Designing a nanobody against an Immunity protein 63 domain

How does a binder grip a surface that is both oily and charged? This site, on an Immunity protein 63 domain-containing protein from Streptomycetaceae, sets hydrophobic side chains among glutamates and arginines. Covering the former is rewarding, but burying the latter without a partner is costly. All structures and binding effects here are computed estimates, which experiments would have to confirm.

Target sequence: MALEVSPELREILREPFGGGEGNPGFSFREIEFIIADRKLLLVGVAKISYQGSDETWRIPLSFEEEDYRAALASSPRPALEWFAMVVRENVIEWWHTRRLEPNMPFPARRLA

Starting nanobody: EVQLVESGGGLVQAGGSLRLSCVASGIDIEDDLLAWYRQPPGNERDWVATIYEEYIDYADSVKGRFTVSRDNAKNTLYLQMNSLEPEDTATYYCWDMDYSIWGQGTLVTVSS

Folding the sequences together gives this model.
Amino acid sequence: MALEVSPELREILREPFGGGEGNPGFSFREIEFIIADRKLLLVGVAKISYQGSDETWRIPLSFEEEDYRAALASSPRPALEWFAMVVRENVIEWWHTRRLEPNMPFPARRLA
Amino acid sequence: EVQLVESGGGLVQAGGSLRLSCVASGIDIEDDLLAWYRQPPGNERDWVATIYEEYIDYADSVKGRFTVSRDNAKNTLYLQMNSLEPEDTATYYCWDMDYSIWGQGTLVTVSS
């Protein structure tokens, strides 16, 4: 049972998202994955554009096996797109609350 | 200026050990996601290991033989390589995800 994140998922997640109805625009500059202890840690460095201001943040997200199964190398494209949507929703939620969300093992860190 | 500088590469016989260092300057790497990659002669760059907080992951080909660590006081990332094999021959690079920077690499040659 070699657990390997789909290489395609990184490409899907690099697509910009957000930007409507009071949301900032988001784009990931870097995305890395660590699988340990039956959890997937996704660490993204995102540029966040809102009302003429740009910020860069490192955002860590953690997923349990029941959720990250969709991100594995054997998963079909629709499952990868579903997982990418979950990631994006968590990032948007974090931005609106600026708190440590349930899927965040560590606080987000502003880099610029 | 921001730099990562690898050192510790060289010629070693199969079964031997080497310790690589990656010293950062111009940035503090304490909380960054850091990784080692390697590029065998004539081949693409391959992932070796990642460290972020307490999370560490290794490529299957090096698991059990290589150990990544960091010393925040020295602003340095390490790669301890044991039980070296000829297929470990490569230029080894450190990478800092948070700043998207690479070192210039250090060559490791493992002879049979």

Numbering runs sequentially along each chain, without an antibody scheme. Mutations always belong to the binder, whose starting form has no reliably modelled position on the target.

Which way does predicted binding move with E53A and E54M? It deteriorates. Both mutations remove acids from CDR2, but neither design docks convincingly, so contacts cannot explain the loss.

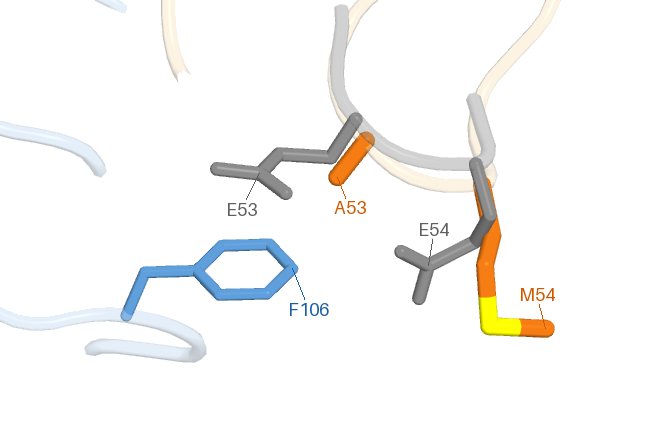
E53A and E54M near target F106, with old side chains gray, new ones orange and target residues blue. In every panel, a dashed line is a polar contact in that particular model; the text goes by what most predictions agree on, which may be fewer bonds.

Suppose we swap in D32G in CDR1 and Y55N in CDR2: is that an upgrade? The prediction is a wash. Both side chains shrink, the placement remains uncertain, and we keep the start.

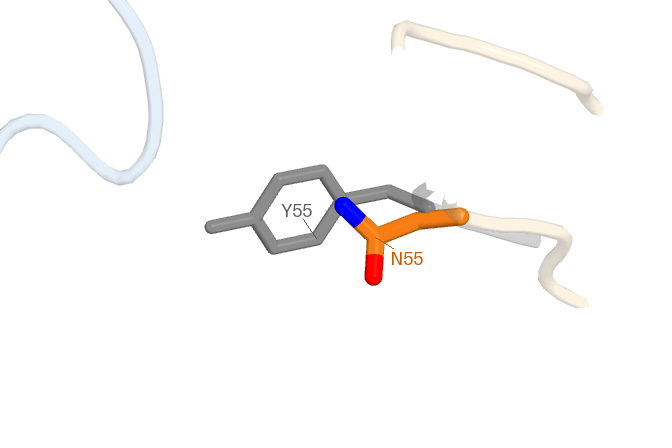
Y55N, with the old binder laid onto the new pose and no target residue close enough to draw.

Is a candidate with D28M and S100F likely to gain or lose affinity? It is expected to lose. Adding hydrophobic groups to CDR1 and CDR3 yields no dependable interface to interpret.

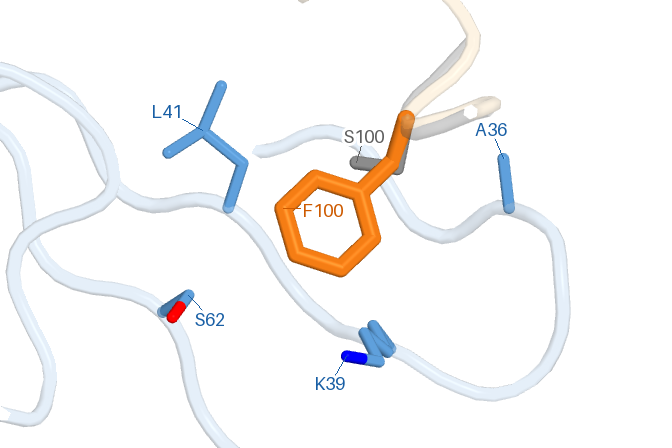
S100F near target A36, K39, L41 and S62, with the old binder laid onto the new pose.

Do D32E, L33K and D98F make binding stronger? No, it is predicted to weaken. CDR1 gains a positive charge and CDR3 trades an acid for a ring, still without a trustworthy pose.

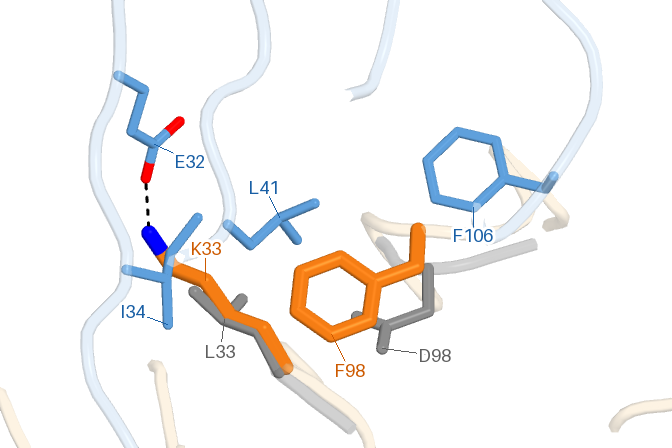
D98F and L33K near target E32, I34, L41 and F106, with the old binder laid onto the new pose.

What happens with D31S and Y52K? Predicted binding deteriorates. The binder becomes less negative, but its unsettled placement offers no explanation. The start remains the best design so far.

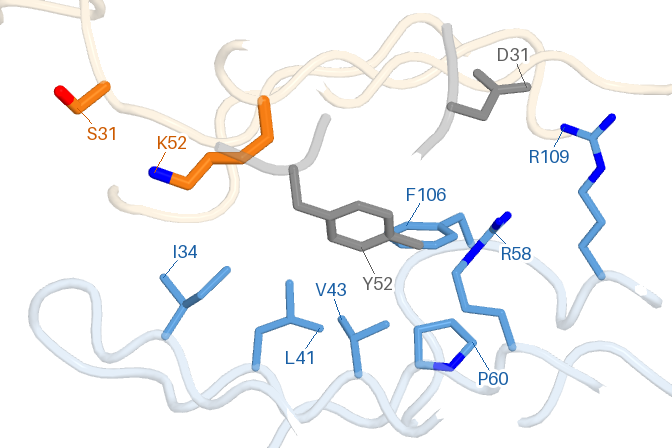
Y52K and D31S near target I34, L41, V43, R58, P60, F106 and R109.

Would D31F with Y55F be an upgrade? Yes, a large predicted one, and a credible pose appears. In CDR1, F31 makes a backbone hydrogen bond with target R58. In CDR2, F55 rests against target I34, L41 and F106, a nonpolar patch that plausibly suits a ring. We cannot divide the credit, and both mutations carry forward.

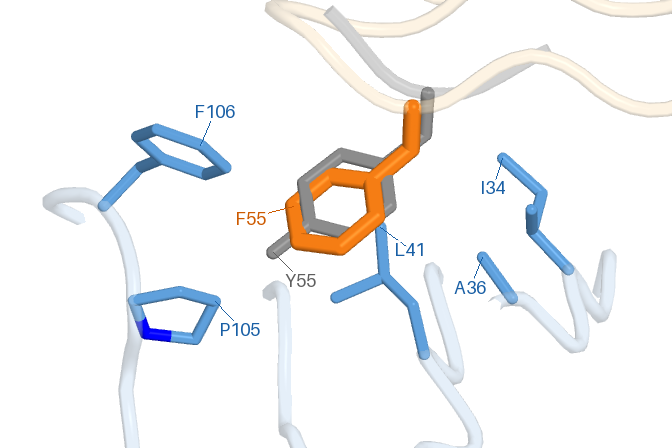
Y55F near target I34, A36, L41, P105 and F106.

Should E53D and M97L gain or lose affinity? The prediction is a loss. D53 retains the contact with target F106. In CDR3, L97 still meets target E30, E32 and V45 but gives up V43, perhaps thinning the hydrophobic coverage.

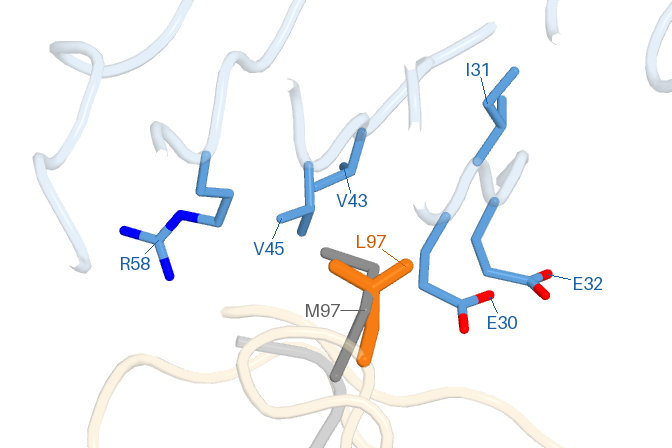
M97L near target E30, I31, E32, V43, V45 and R58.

Does a candidate with E53L and D57M bind more strongly? No, far more weakly in the model. L53 stays against target F106, and M57 leans on target I34, which the aspartate only grazed. Binder Y52 loses target P60, but these modest changes hardly explain so large a drop.

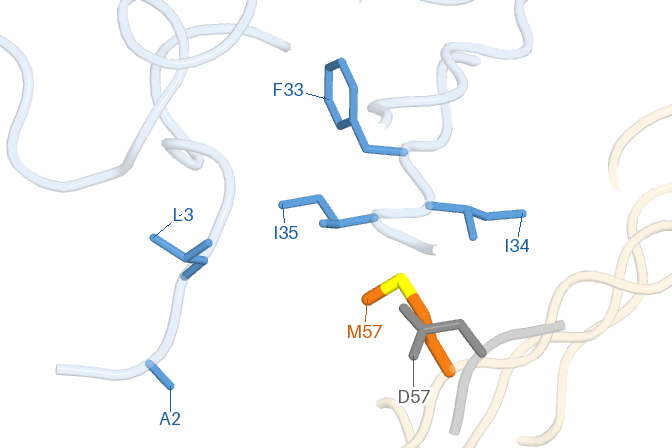
D57M near target A2, L3, F33, I34 and I35.

Which direction do F31P and Y99N take us? Neither, as predicted binding holds. P31 preserves the backbone hydrogen bond with target R58 and adds contact with target R109, while N99 loses the tyrosine's faint touch on R109. A backbone bond plausibly tolerates different side chains. We retain F31 and Y99.

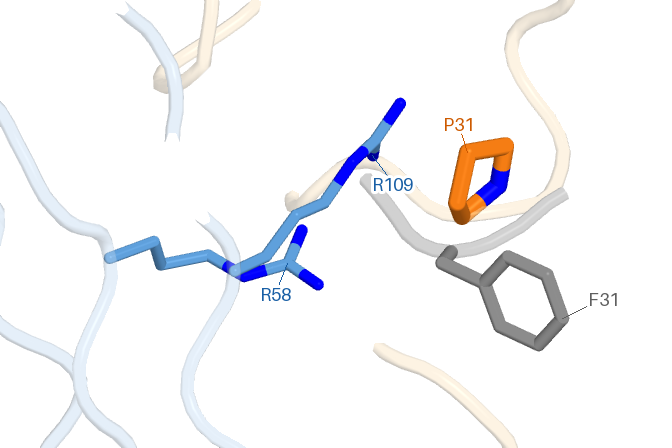
F31P near target R58 and R109.

Suppose we introduce Y52V, M97L and Y99H: an upgrade? Yes, by prediction, and this becomes the best design so far. Y52 spanned target L41, V43, R58, P60 and F106, whereas V52 keeps only F106. L97 trades target E32 and V43 for R58, and H99 has no lasting contact. Meanwhile binder F31 reaches target R109 and binder F55 reaches target P105, so the smaller valine may let its neighbours settle. M97L has now accompanied both a loss and a gain.

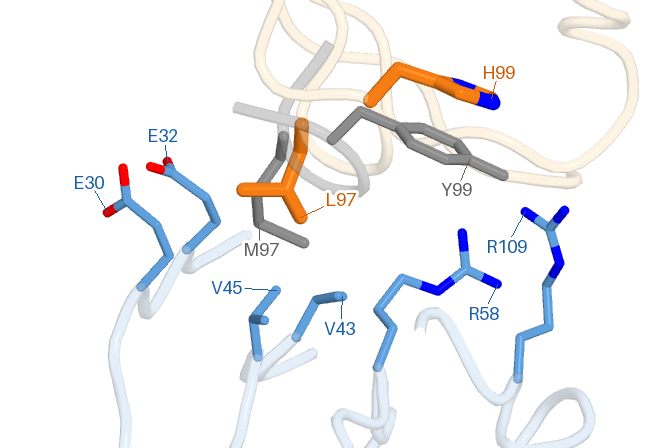
M97L and Y99H near target E30, E32, V43, V45, R58 and R109.

Are E54D and D57A likely to gain or lose affinity? They are predicted to gain, and both carry forward. Position 54 has no steady partner either way, and A57 gives up target I34 and I35, including a hydrogen bond to the I35 backbone. The pose shifts, breaking binder D32's salt bridge with target R109. In exchange, framework Y37 hydrogen bonds to target E32 and framework W47 covers target I34, which may account for the gain.

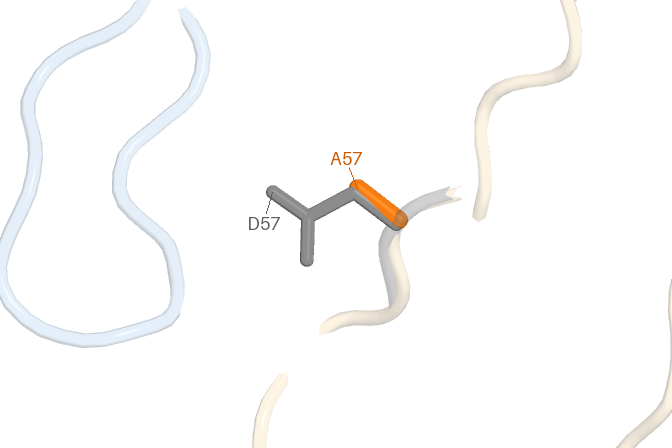
D57A, with the old binder laid onto the new pose and no target residue close enough to draw.

Do F31M, E53Q and L97S strengthen binding? No, it is predicted to be much weaker. M31 moves the backbone hydrogen bond from target R58 to R109, and neutral Q53 forfeits a salt bridge with R58. S97 abandons the leucine's whole patch of target E30, E32, V43, V45 and R58. Serine is probably too small and polar to cover those valines.

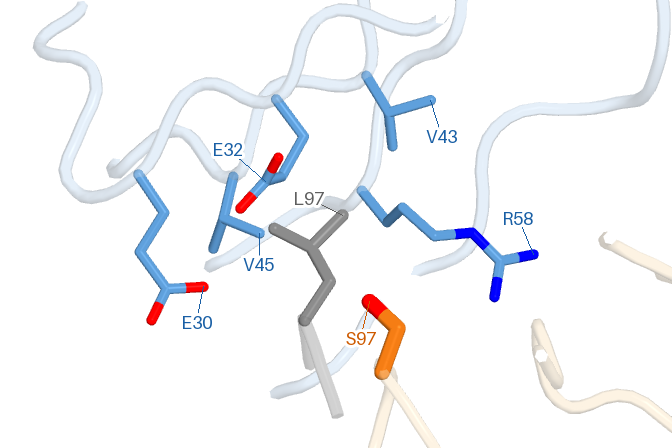
L97S near target E30, E32, V43, V45 and R58.

Where does binding go with F55Y and L97M? It improves in the prediction, giving a new best design so far. Both restore starting residues. Y55 touches target L41, P105 and F106 just as F55 did, so its hydroxyl appears tolerated. M97 keeps target V43, V45 and R58 but leaves E30 and E32, while framework W95 picks up E32. Flexible methionine may fit this shifted pose better.

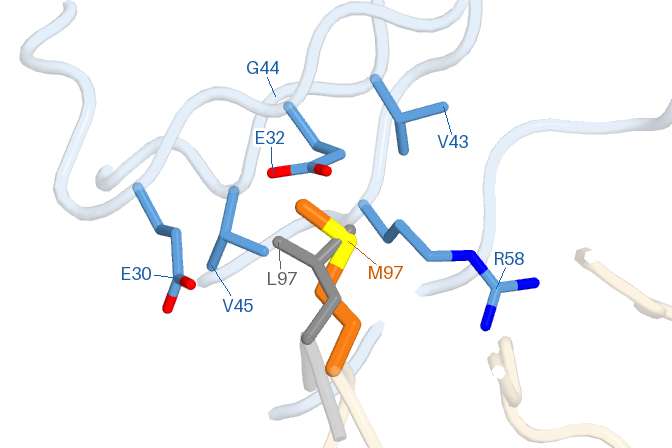
L97M near target E30, E32, V43, G44, V45 and R58.

Would swapping in L33I and E53D be an upgrade? No, a large predicted downgrade. I33 keeps target V43 and R58 and adds F106, while the shorter D53 loses a glancing contact with R58. Binder M97 also leaves R58, and binder W95 leaves target E30. Isoleucine's branching near the backbone may disturb this cluster, and new salt bridges to target R109 do not rescue it.

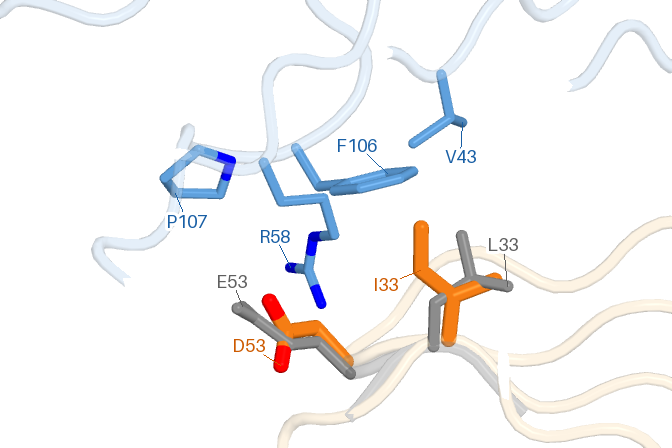
L33I and E53D near target V43, R58, F106 and P107.

Should F31D, M97F and H99Y gain or lose affinity? They are expected to lose. D31 makes backbone hydrogen bonds with target R58 and R109, and position 99 stays disengaged. F97 adds target E30, E32 and G44 to the methionine's contacts, while binder W95 loses E30. The ring may crowd the glutamates without offering them a polar partner.

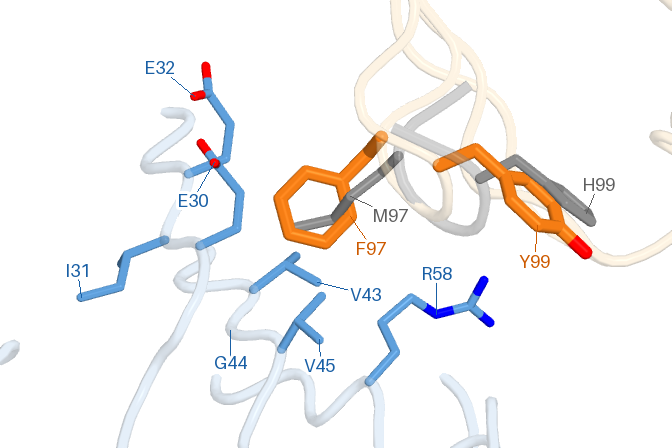
M97F and H99Y near target E30, I31, E32, V43, G44, V45 and R58.

Is binding stronger with L33T and W95L? No, it is computed to be far weaker. T33 holds target V43 but loses R58, and L95 lets go of target E30 and E32. The pose shifts, removing binder W47 from target I34 and A36 and breaking binder K63's salt bridge with target D37. The larger side chains probably helped seat the framework.

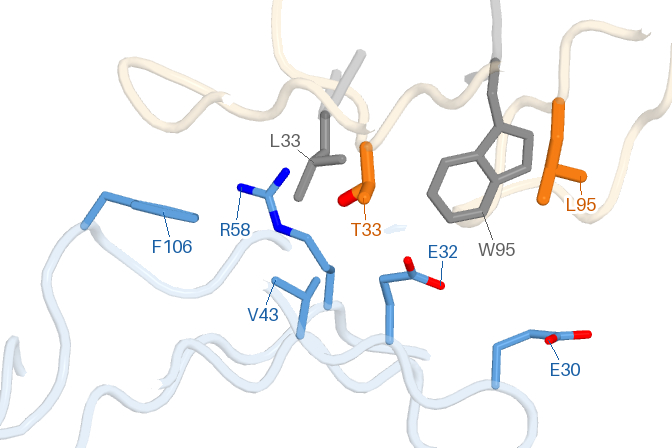
L33T and W95L near target E30, E32, V43, R58 and F106.

Which way do L33F, T50N and Y58E move binding? Downward, in the prediction. F33 keeps target V43 but exchanges R58 for E32 and I34. N50 stays on target I34, while binder E58 loses the tyrosine's light touch on target A36. Binder Y37's hydrogen bond and W47's packing disappear, perhaps because the new ring intrudes on their partners.

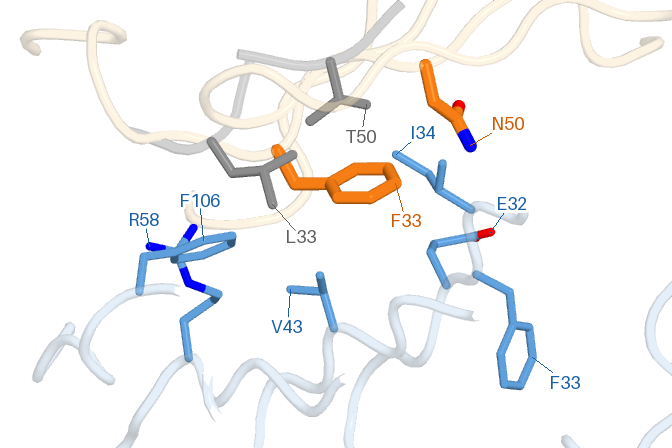
L33F and T50N near target E32, F33, I34, V43, R58 and F106.

Suppose we try L33W, E53I and M97V: is that an upgrade? No, a large predicted downgrade. W33 spreads beyond target V43 and R58 onto E30 through E32, G44 and V45. V97 retreats from the methionine's patch to target E30, and I53 moves from the fringe of target R58 and P107 to F106. Binder Y37 loses its hydrogen bond to target E32, suggesting that tryptophan gains contact at its neighbours' expense.

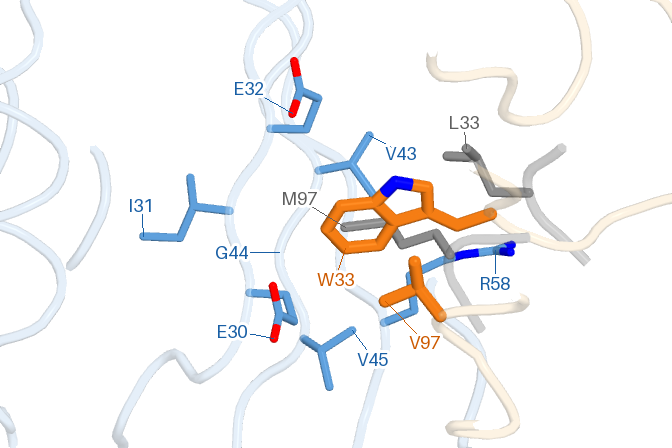
L33W and M97V near target E30, I31, E32, V43, G44, V45 and R58.

The best design overall is therefore the one reached with F55Y and L97M. It differs from the start by D31F, Y52V, E54D, D57A and Y99H, and is predicted to bind far better, through a confidently modelled interface.

Final nanobody: EVQLVESGGGLVQAGGSLRLSCVASGIDIEFDLLAWYRQPPGNERDWVATIVEDYIAYADSVKGRFTVSRDNAKNTLYLQMNSLEPEDTATYYCWDMDHSIWGQGTLVTVSS

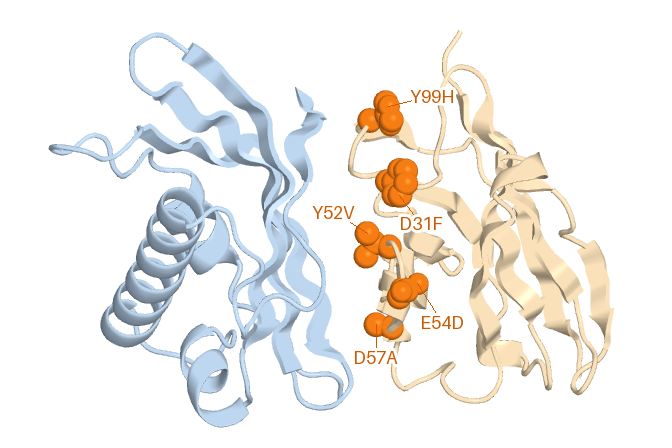
The final complex, with target pale blue, binder pale orange and side chains that differ from the start as orange spheres.

So what does this target want? The predictions favor medium hydrophobic side chains, binder L33 and M97, over target V43 and R58, with M97 also covering V45. They favor an aromatic ring at binder position 55 against target L41, P105 and F106, with a small V52 alongside, and binder W47 and T50 over target I34. Target charges find partners too: E32 in binder Y37, D37 in binder K63, and R58 in binder D98 and the backbone at position 31. Binder W95 lies across target E30 and E32.

The predictions discourage bulky rings at binder positions 33 and 97, small side chains at 97, and shrinking W95. Every candidate replacing L33 or E53 fares worse in the models, although always with other mutations present, so individual blame is uncertain. Extra contacts, including salt bridges to target R109, do not ensure a gain, and the favored design is one whose loops leave room for the framework to engage.